Shaping a nanobody against an aryl-sulfate sulfotransferase

The target is a Hyphomicrobiales protein annotated as an aryl-sulfate sulfotransferase, and the sequence used here may be just one domain of it.

Target sequence: MKPEKRSITIAGHATSVSLEPVFWDVLKEMAAESGQTVPNLIRQLDAEARAASLSSTLRVAALRWVQNR

Starting nanobody: QVQLQESGGGLVQAGGSLRLSCAVSGSAFIIFKAGWYRQAPGKQREFVASIRGKGDTDYRDSVKGRFTISRDNAKNTVYLQMNSLKPEDTAVYYCNARALELGPGYGIENYWGQGTQVTVSS

A model of the two together, with the target as the first chain:
């Protein structure tokens, strides 16, 4: 499974995010269920990432969403 | 931790109106669904109204057209506007939110407030 790269602006800086398609699908579901866009959801998750990579943070959040939905 | 605090309850005459507020606080969270439940003495807690993050609303049949649930995302507050109140609406009203905590656990949980009393007199 090949990661897909997408560009997103965080705090005024362009940032690249690479995730496998299944994680993009889960992020889309999470964003829709919370009434927001995928970029905005990513910005919220990034704010809590601290020292972890953004891609790792997003995969963990996606997994937890699927496990608890 | 996500915390919910209700306010706006009280005593009102039949036909009157009240607006309940539920302030949602805590560090980093995403609310997927919020709602109101009520419990009268000697009865089980029952659903009143809910609102999803995407705006969809649902109501108990007996309150449709009289109660309106809404959100103010800027204030992280959920409201229940209660019009045309009847004595049978007398109960403790509880706020509920289903939310994802943003943090190490990324837990999705249901959170409850302590409740606010609504009393409708004839």
């Amino acid at each position: 499974m090949k990661p897909e790269k997408r560009s997103i602006t965080i705090a005024g800086h362009a940032t690249s995010v690479s995730l496998e398609p299944v994680f993009w699908d889960v992020l889309k579901e999470m964003a829709a269920e919370s009434g927001q866009t995928v970029p905005n959801l990513i910005r919220q998750l990034d704010a809590e990432a601290r020292a972890a990579s953004l891609s790792s943070t997003l995969r963990v959040a996606a997994l937890r969403w699927v496990q608890n939905r | 931790q996500v915390q919910l605090q209700e306010s706006g309850g009280g005593l009102v005459q039949a036909g009157g109106s009240l607006r309940l507020s539920c302030a949602v606080s805590g560090s980093a969270f995403i609310i997927f669904k919020a709602g109101w439940y009520r419990q009268a003495p000697g009865k089980q807690r029952e659903f009143v109204a809910s609102i999803r993050g995407k705006g969809d609303t649902d109501y108990r049949d007996s309150v449709k057209g009289r109660f309106t649930i809404s959100r103010d995302n800027a204030k992280n507050t959920v409201y229940l506007q209660m019009n045309s109140l009847k004595p049978e609406d007398t109960a403790v009203y509880y706020c509920n939110a289903r939310a994802l905590e943003l943090g190490p656990g990324y837990g999705i949980e249901n959170y409850w407030g302590q409740g606010t009393q609504v009393t409708v007199s004839s």

The site is mostly helical. It combines nonpolar target residues (Met30, Leu45, Ala61, Trp65) with polar and charged ones (Glu33, Ser34, Gln44, Glu48, Arg64, Asn68). The nanobody meets it with all three binding loops, CDR1, CDR2 and CDR3.

Every structure and outcome here is a computer prediction, and none is a laboratory measurement. Residues are numbered sequentially along each chain, with no antibody numbering scheme. Mutations are always in the nanobody, and each design is compared with the baseline, the best design up to that point.

1. Q: What does Phe32Leu/Leu102Val do to the starting nanobody? A: The calculation disfavors it. In the baseline, CDR1's Phe32 lies against target Glu33, Ser34 and Trp65, and CDR3's Leu102 against target Gln44 and Glu48. Both replacements stay nonpolar but shrink, which may leave gaps. The complex is too uncertain for new contacts to be read.

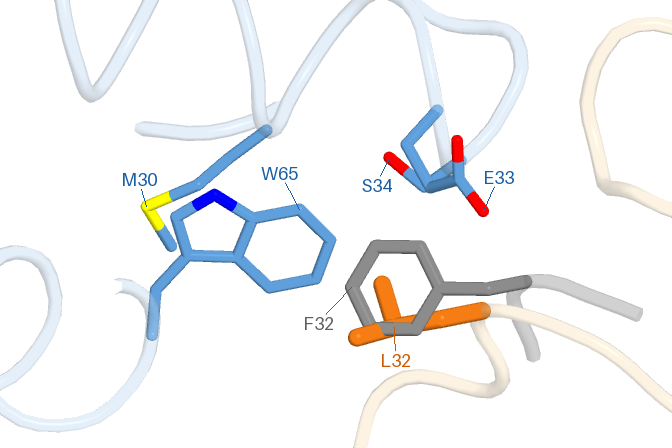
Phe32Leu beside target Met30, Glu33, Ser34 and Trp65, with the old side chain gray, the new one orange and target residues blue. Only one of the repeated predictions is pictured each time, with dashes for its possible hydrogen bonds; some don't hold up in repeat predictions, and the text doesn't count them.

2. Q: How does Phe32Asp/Tyr106Asp fare? A: It is disfavored. CDR3's Tyr106 normally covers target Leu45, Thr57, Ala61 and Arg64. Swapping two aromatic rings for short, charged side chains probably suits these partly nonpolar patches poorly, though no reliable pose emerges to show it.

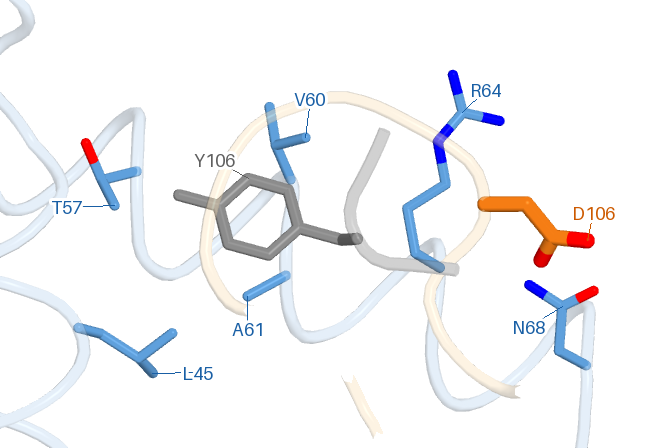
Tyr106Asp laid onto the earlier design's pose, near target Leu45, Thr57, Ala61 and Arg64.

3. Q: What about Gly105Ser/Asn110Asp, both in CDR3? A: The pair is favored by the calculation and becomes the baseline. Gly105 only grazes target Arg64, whereas Ser105 hydrogen-bonds to it through the backbone. Serine is less flexible than glycine and may steady the loop. Position 110 has no lasting target contact either way, but its contribution cannot be separated out.

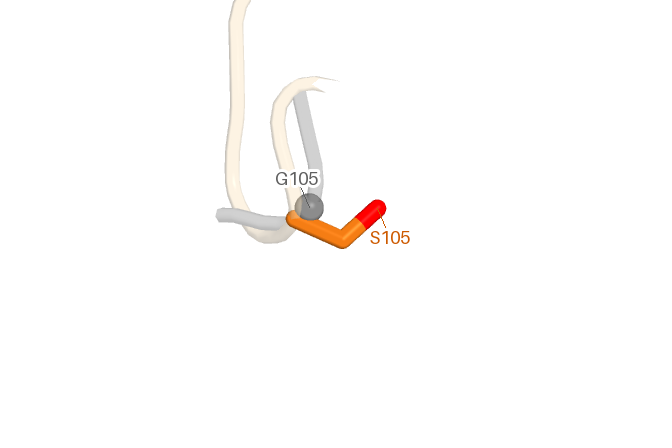
Gly105Ser, with no target residue close enough to be drawn.

4. Q: And Ile30Tyr/Phe32Val in CDR1? A: The calculation strongly disfavors this design. Baseline Ile30 rests on target Leu41 and Gln44, and Phe32 now also reaches target Met30. Enlarging one side chain while shrinking the other may spoil the loop's fit, but the model cannot place the variant with confidence.

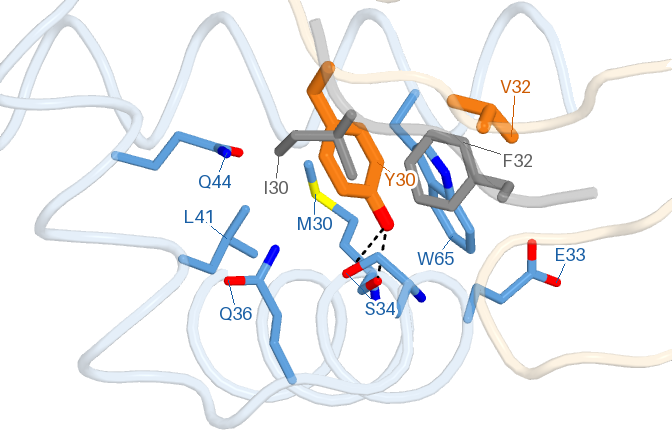
Ile30Tyr/Phe32Val near target Met30, Glu33, Leu41, Gln44 and Trp65.

5. Q: Where does Lys54Val/Leu100Ile/Tyr106Trp/Ile108Ser land? A: It comes out disfavored. Valine cannot keep the salt bridge from CDR2's Lys54 to target Glu33, and serine offers little of the nonpolar surface that Ile108 sets against target Trp65 and Asn68. With four mutations and no dependable structure, the cause stays open.

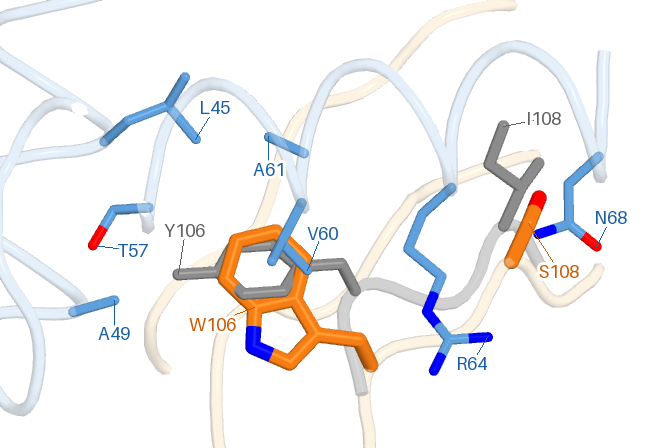
Tyr106Trp/Ile108Ser near target Leu45, Val60, Ala61, Arg64 and Asn68.

6. Q: How is Ala28Gly/Ile30Ser/Phe32Val/Ile108Leu received? A: This set is disfavored by the calculation. Three mutations trim CDR1 side chains that touch the target, including Ala28, which sits against target Glu48. Lost packing is a plausible explanation, although the variant's placement is uncertain.

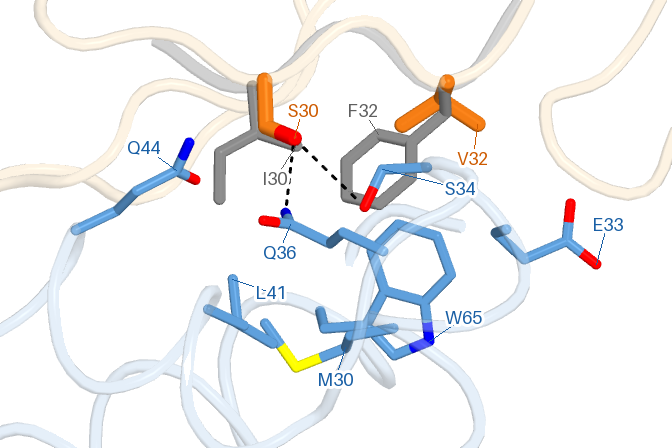
Ile30Ser/Phe32Val near target Met30, Ser34, Leu41, Gln44 and Trp65.

7. Q: What follows from Arg52Thr/Leu100Glu? A: The design is heavily disfavored. Threonine cannot replace the salt bridge between CDR2's Arg52 and target Glu33. Glutamate, meanwhile, puts a charge where CDR3's Leu100 brushes the nonpolar target Met30. Either could matter, and no trustworthy pose distinguishes them.

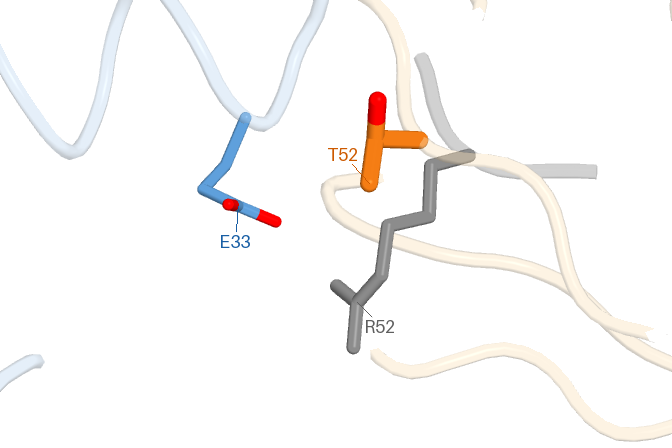
Arg52Thr beside target Glu33.

8. Q: What is the effect of Phe29Asp/Gly53Ile? A: The calculation disfavors it. CDR1's Phe29 has only a glancing contact with target Gln44, but CDR2's Gly53 makes a backbone-to-backbone hydrogen bond with target Glu33. A branched side chain might obstruct so close an approach, though the new arrangement is unresolved.

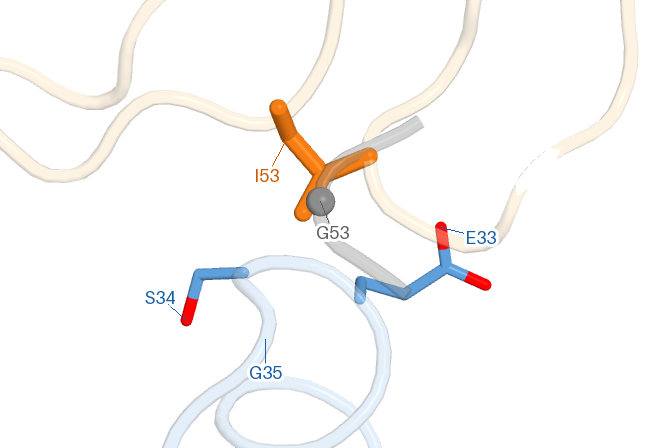
Gly53Ile beside target Glu33, Ser34 and Gly35.

9. Q: How does Tyr106Leu/Ile108Val compare? A: It is about level, neither favored nor disfavored, so the baseline stays. Leu106 keeps target Val60 and Ala61 but loses Leu45 and Arg64, while Val108 keeps target Asn68 but loses Trp65. The pose shifts: nanobody Ile30 trades target Gln44 for Met30 and Trp65, and Phe32 trades target Met30 and Glu33 for Arg64. The new CDR1 packing may offset what CDR3 gives up.

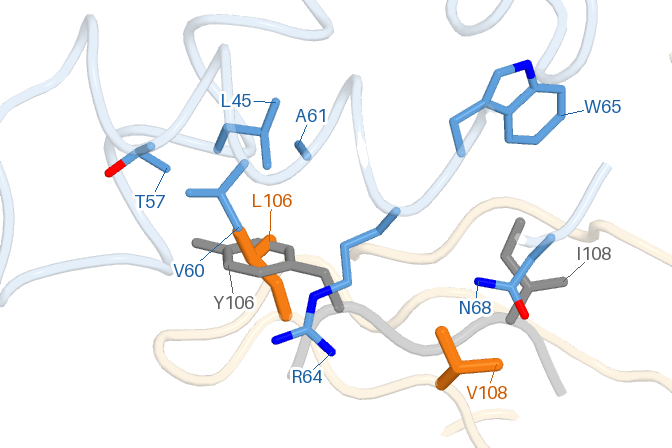
Tyr106Leu/Ile108Val near target Leu45, Val60, Ala61, Arg64, Trp65 and Asn68.

10. Q: What happens with Gly53Gln/Leu102Trp? A: It is disfavored by a wide margin. Both positions gain bulk where the baseline already meets the target, Gly53 at Glu33 and Leu102 at Gln44 and Glu48. Crowding is a reasonable guess, but the prediction settles on no clear pose.

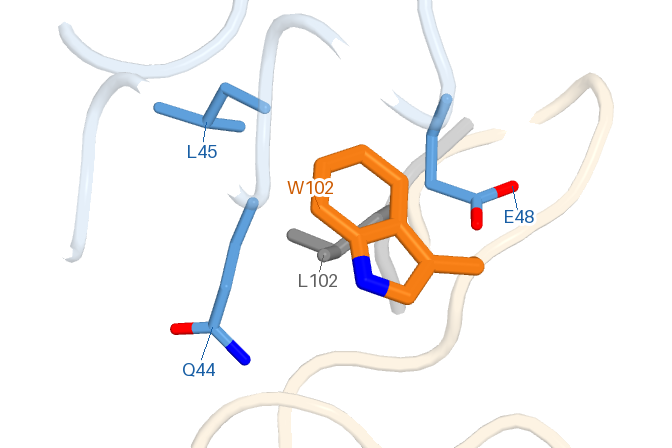
Gly53Gln's partner mutation, Leu102Trp, laid onto the earlier design's pose near target Gln44, Leu45 and Glu48.

11. Q: And Ser105Trp/Ile108Asp? A: These mutations are disfavored together. A large ring could disturb the backbone hydrogen bond from position 105 to target Arg64, and aspartate is a poor chemical match for the face of target Trp65. Both ideas remain inferences, since the modelled complex is unreliable.

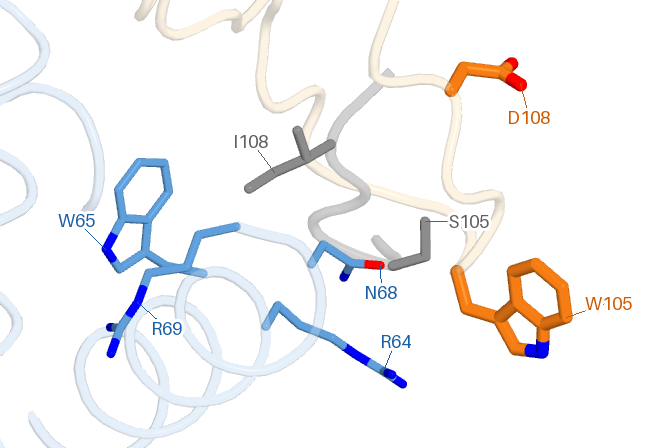
Ser105Trp/Ile108Asp laid onto the earlier design's pose, near target Arg64, Trp65, Asn68 and Arg69.

12. Q: How does Phe32Leu/Gly53Asp/Lys54Arg/Tyr106Trp do? A: The calculation sharply disfavors it, and the pose is uncertain. Lys54Arg preserves charge, but Gly53Asp brings an acid next to target Glu33, where repulsion is possible. Both aromatic contact residues change too, so no single mutation can be blamed.

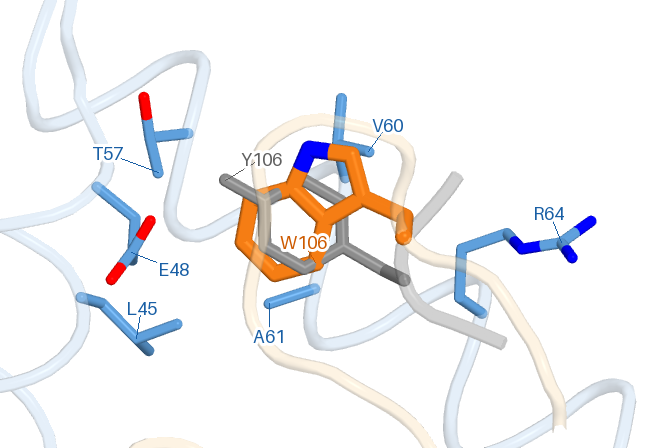
Tyr106Trp near target Leu45, Val60, Ala61 and Arg64.

13. Q: What of Phe29Leu/Ile30His/Arg52Ser/Leu102Gln? A: This design is strongly disfavored. Ile30 and Leu102, which both lean on target Gln44, become more polar, and Ser52 lacks the charge to pair with target Glu33. Several contacts may suffer at once, though there is no firm structure to inspect.

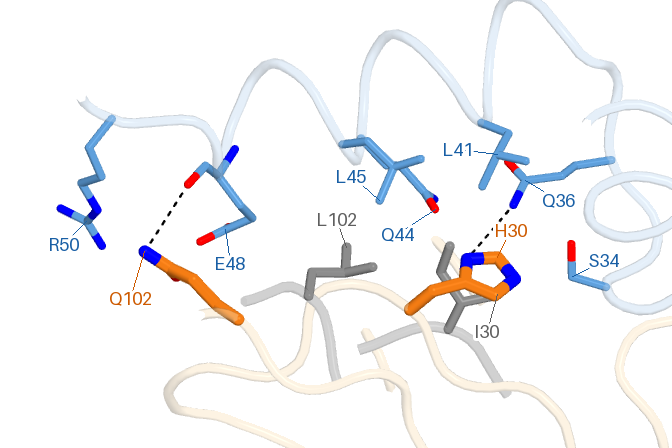
Ile30His/Leu102Gln near target Leu41, Gln44, Leu45 and Glu48.

14. Q: What does Ile31Pro/Phe32Leu/Gly53Arg/Tyr106Trp bring? A: The result is disfavored, with no convincing placement on the target. Ile31 only skims target Ser34, but proline could reshape the CDR1 backbone next to position 32. Arginine at 53 would complement target Glu33 in charge, yet may be too large for a glycine's place.

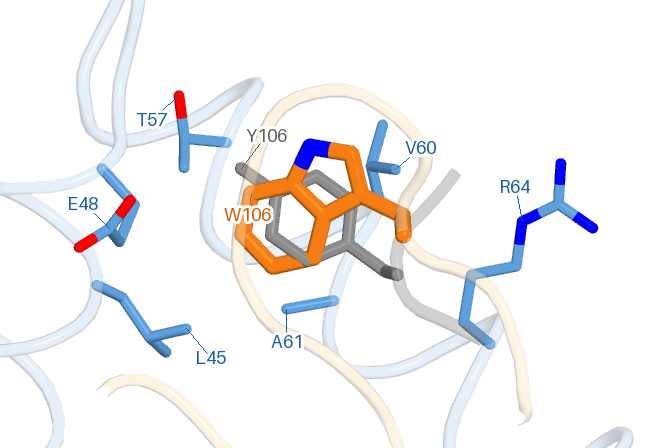
Tyr106Trp beside target Leu45, Thr57, Val60, Ala61 and Arg64.

15. Q: How does Lys33Arg/Leu100Met fare? A: It is strongly favored by the calculation and becomes the baseline. Where Leu100 merely brushes target Met30, Met100 packs against both Met30 and Ala61. Its longer, unbranched side chain probably reaches further into this nonpolar patch. Nanobody Tyr106 loses target Val60. CDR1's position 33 has no stable target contact before or after, but an indirect contribution from arginine is possible.

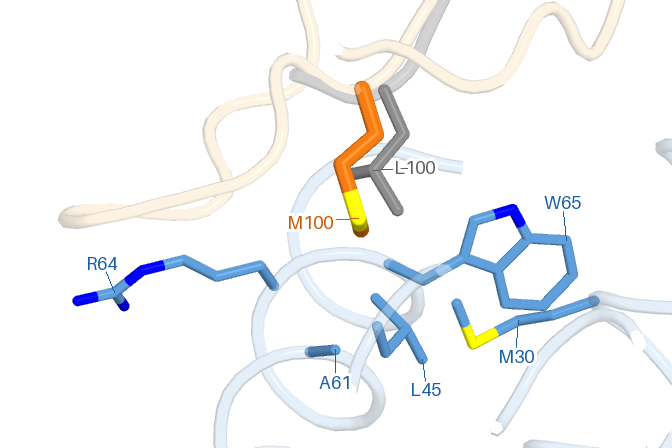
Leu100Met among target Met30, Leu45, Ala61, Arg64 and Trp65.

16. Q: What happens with Phe32Leu/Glu109Asp? A: The calculation strongly disfavors the pair. Phe32 spans target Met30, Glu33, Ser34 and Trp65, while Leu32 retains only Trp65. Nanobody Ile30 moves from target Gln44 to Ser34 and Leu41, and Phe29 gains a backbone hydrogen bond to Gln44. In CDR3, Ser105 loses its bond to target Arg64, and Tyr106 loses Thr57. Position 109 stays without a steady contact, so the missing ring is the likelier cause, though it is not tested alone.

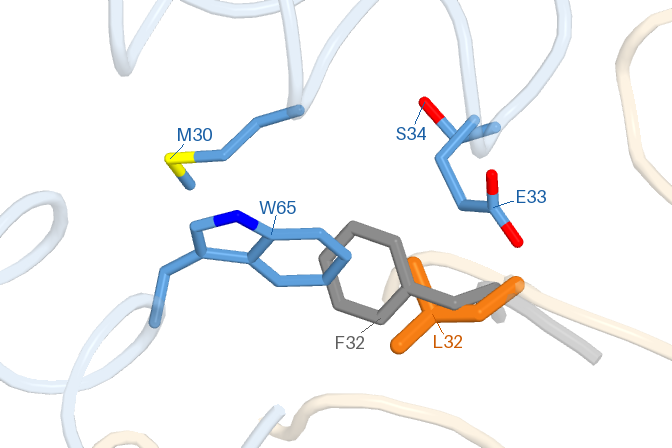
Phe32Leu beside target Met30, Glu33, Ser34 and Trp65.

17. Q: And Lys54Ala/Met100Leu/Tyr106Phe/Ile108Leu? A: It is heavily disfavored. Phe106 and Leu108 keep their predecessors' packing partners. However, Ala54 only grazes target Ala32 and Glu33, where Lys54 packs, and Leu100 gives up methionine's packing for light touches on target Met30 and Leu45. The contacts point toward positions 54 and 100 without separating them.

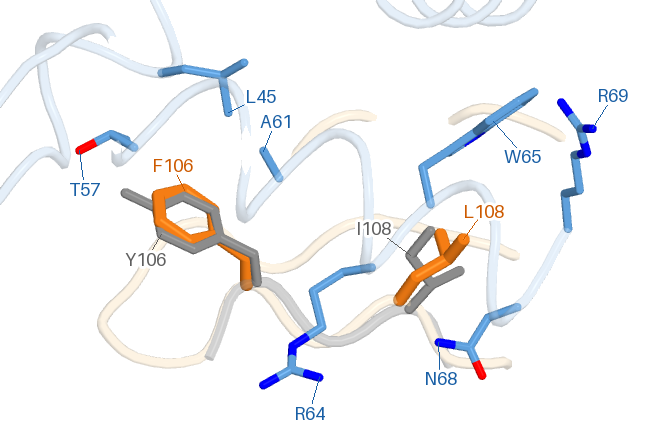
Tyr106Phe/Ile108Leu near target Leu45, Ala61, Arg64, Trp65 and Asn68.

18. Q: How does Arg52Lys/Ala99Ile/Glu101Ile/Glu109Asp compare? A: The calculation favors it, making it the baseline. Lys52 rests against target Glu33 without arginine's salt bridge, and the three CDR3 positions have no persistent target contact before or after. Elsewhere, nanobody Ile30 gains target Leu45, Lys54 gains target Gly35, and framework Asn73 hydrogen-bonds to the backbone of target Ser34. A subtle reseating may explain the result, but the contacts do not reveal which mutation is responsible.

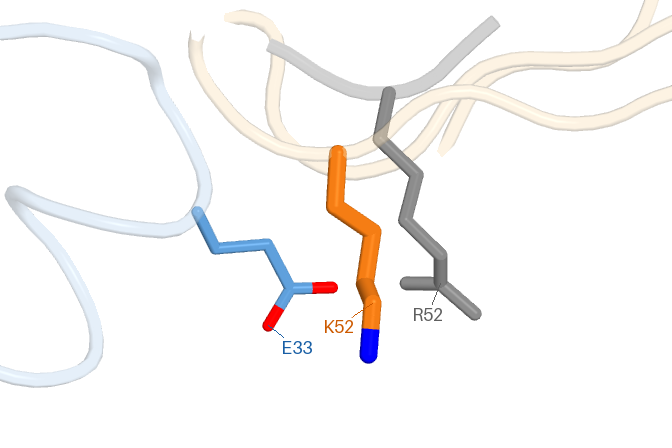
Arg52Lys beside target Glu33.

The best design overall is design 18, which the calculation strongly favors over the start. It carries Lys33Arg/Arg52Lys/Ala99Ile/Leu100Met/Glu101Ile/Gly105Ser/Glu109Asp/Asn110Asp, accumulated from designs 3, 15 and 18.

Its sequence: QVQLQESGGGLVQAGGSLRLSCAVSGSAFIIFRAGWYRQAPGKQREFVASIKGKGDTDYRDSVKGRFTISRDNAKNTVYLQMNSLKPEDTAVYYCNARIMILGPSYGIDDYWGQGTQVTVSS

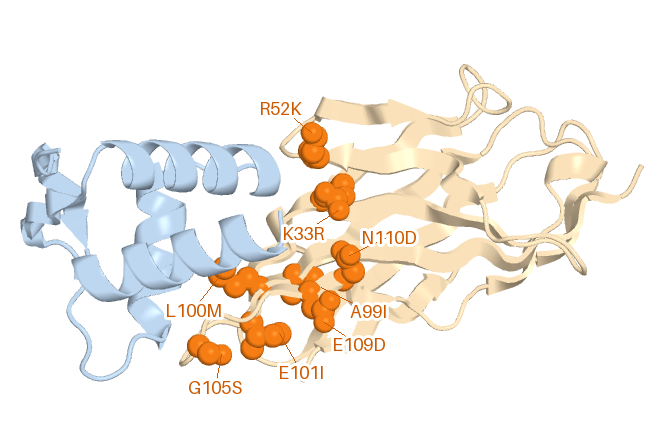
The whole final complex, with the target pale blue, the nanobody pale orange and side chains that differ from the start as orange spheres.

Its interface is confidently predicted. Here nanobody Arg33 forms the salt bridge to target Glu33, and Tyr106 adds hydrogen bonds to the backbone of target Leu45 and Ala49.

So what does this target want? The predictions favor nonpolar packing at the center: an aromatic Phe32 over target Met30 and Trp65, a long, flexible Met100 reaching target Met30 and Ala61, and medium aliphatic side chains at 30, 102 and 108. Tyrosine suits 106, although leucine there with valine at 108 comes out level in a shifted pose.

Around that center, the predictions favor basic nanobody residues at 33, 52 and 54 near target Glu33, and glycine at 53 for a close backbone approach. Hydrogen bonds from Asn73, Arg98 and Ser105 to target Ser34, Asn68 and Arg64, respectively, complete the edge.

The predictions disfavor designs that shrink Phe32, replace Gly53, put acids or tryptophan in place of CDR3's contact residues, or strip positive charge from CDR2. Every mutation was tried alongside others, so these are patterns across designs, and whether any of them really binds remains unknown.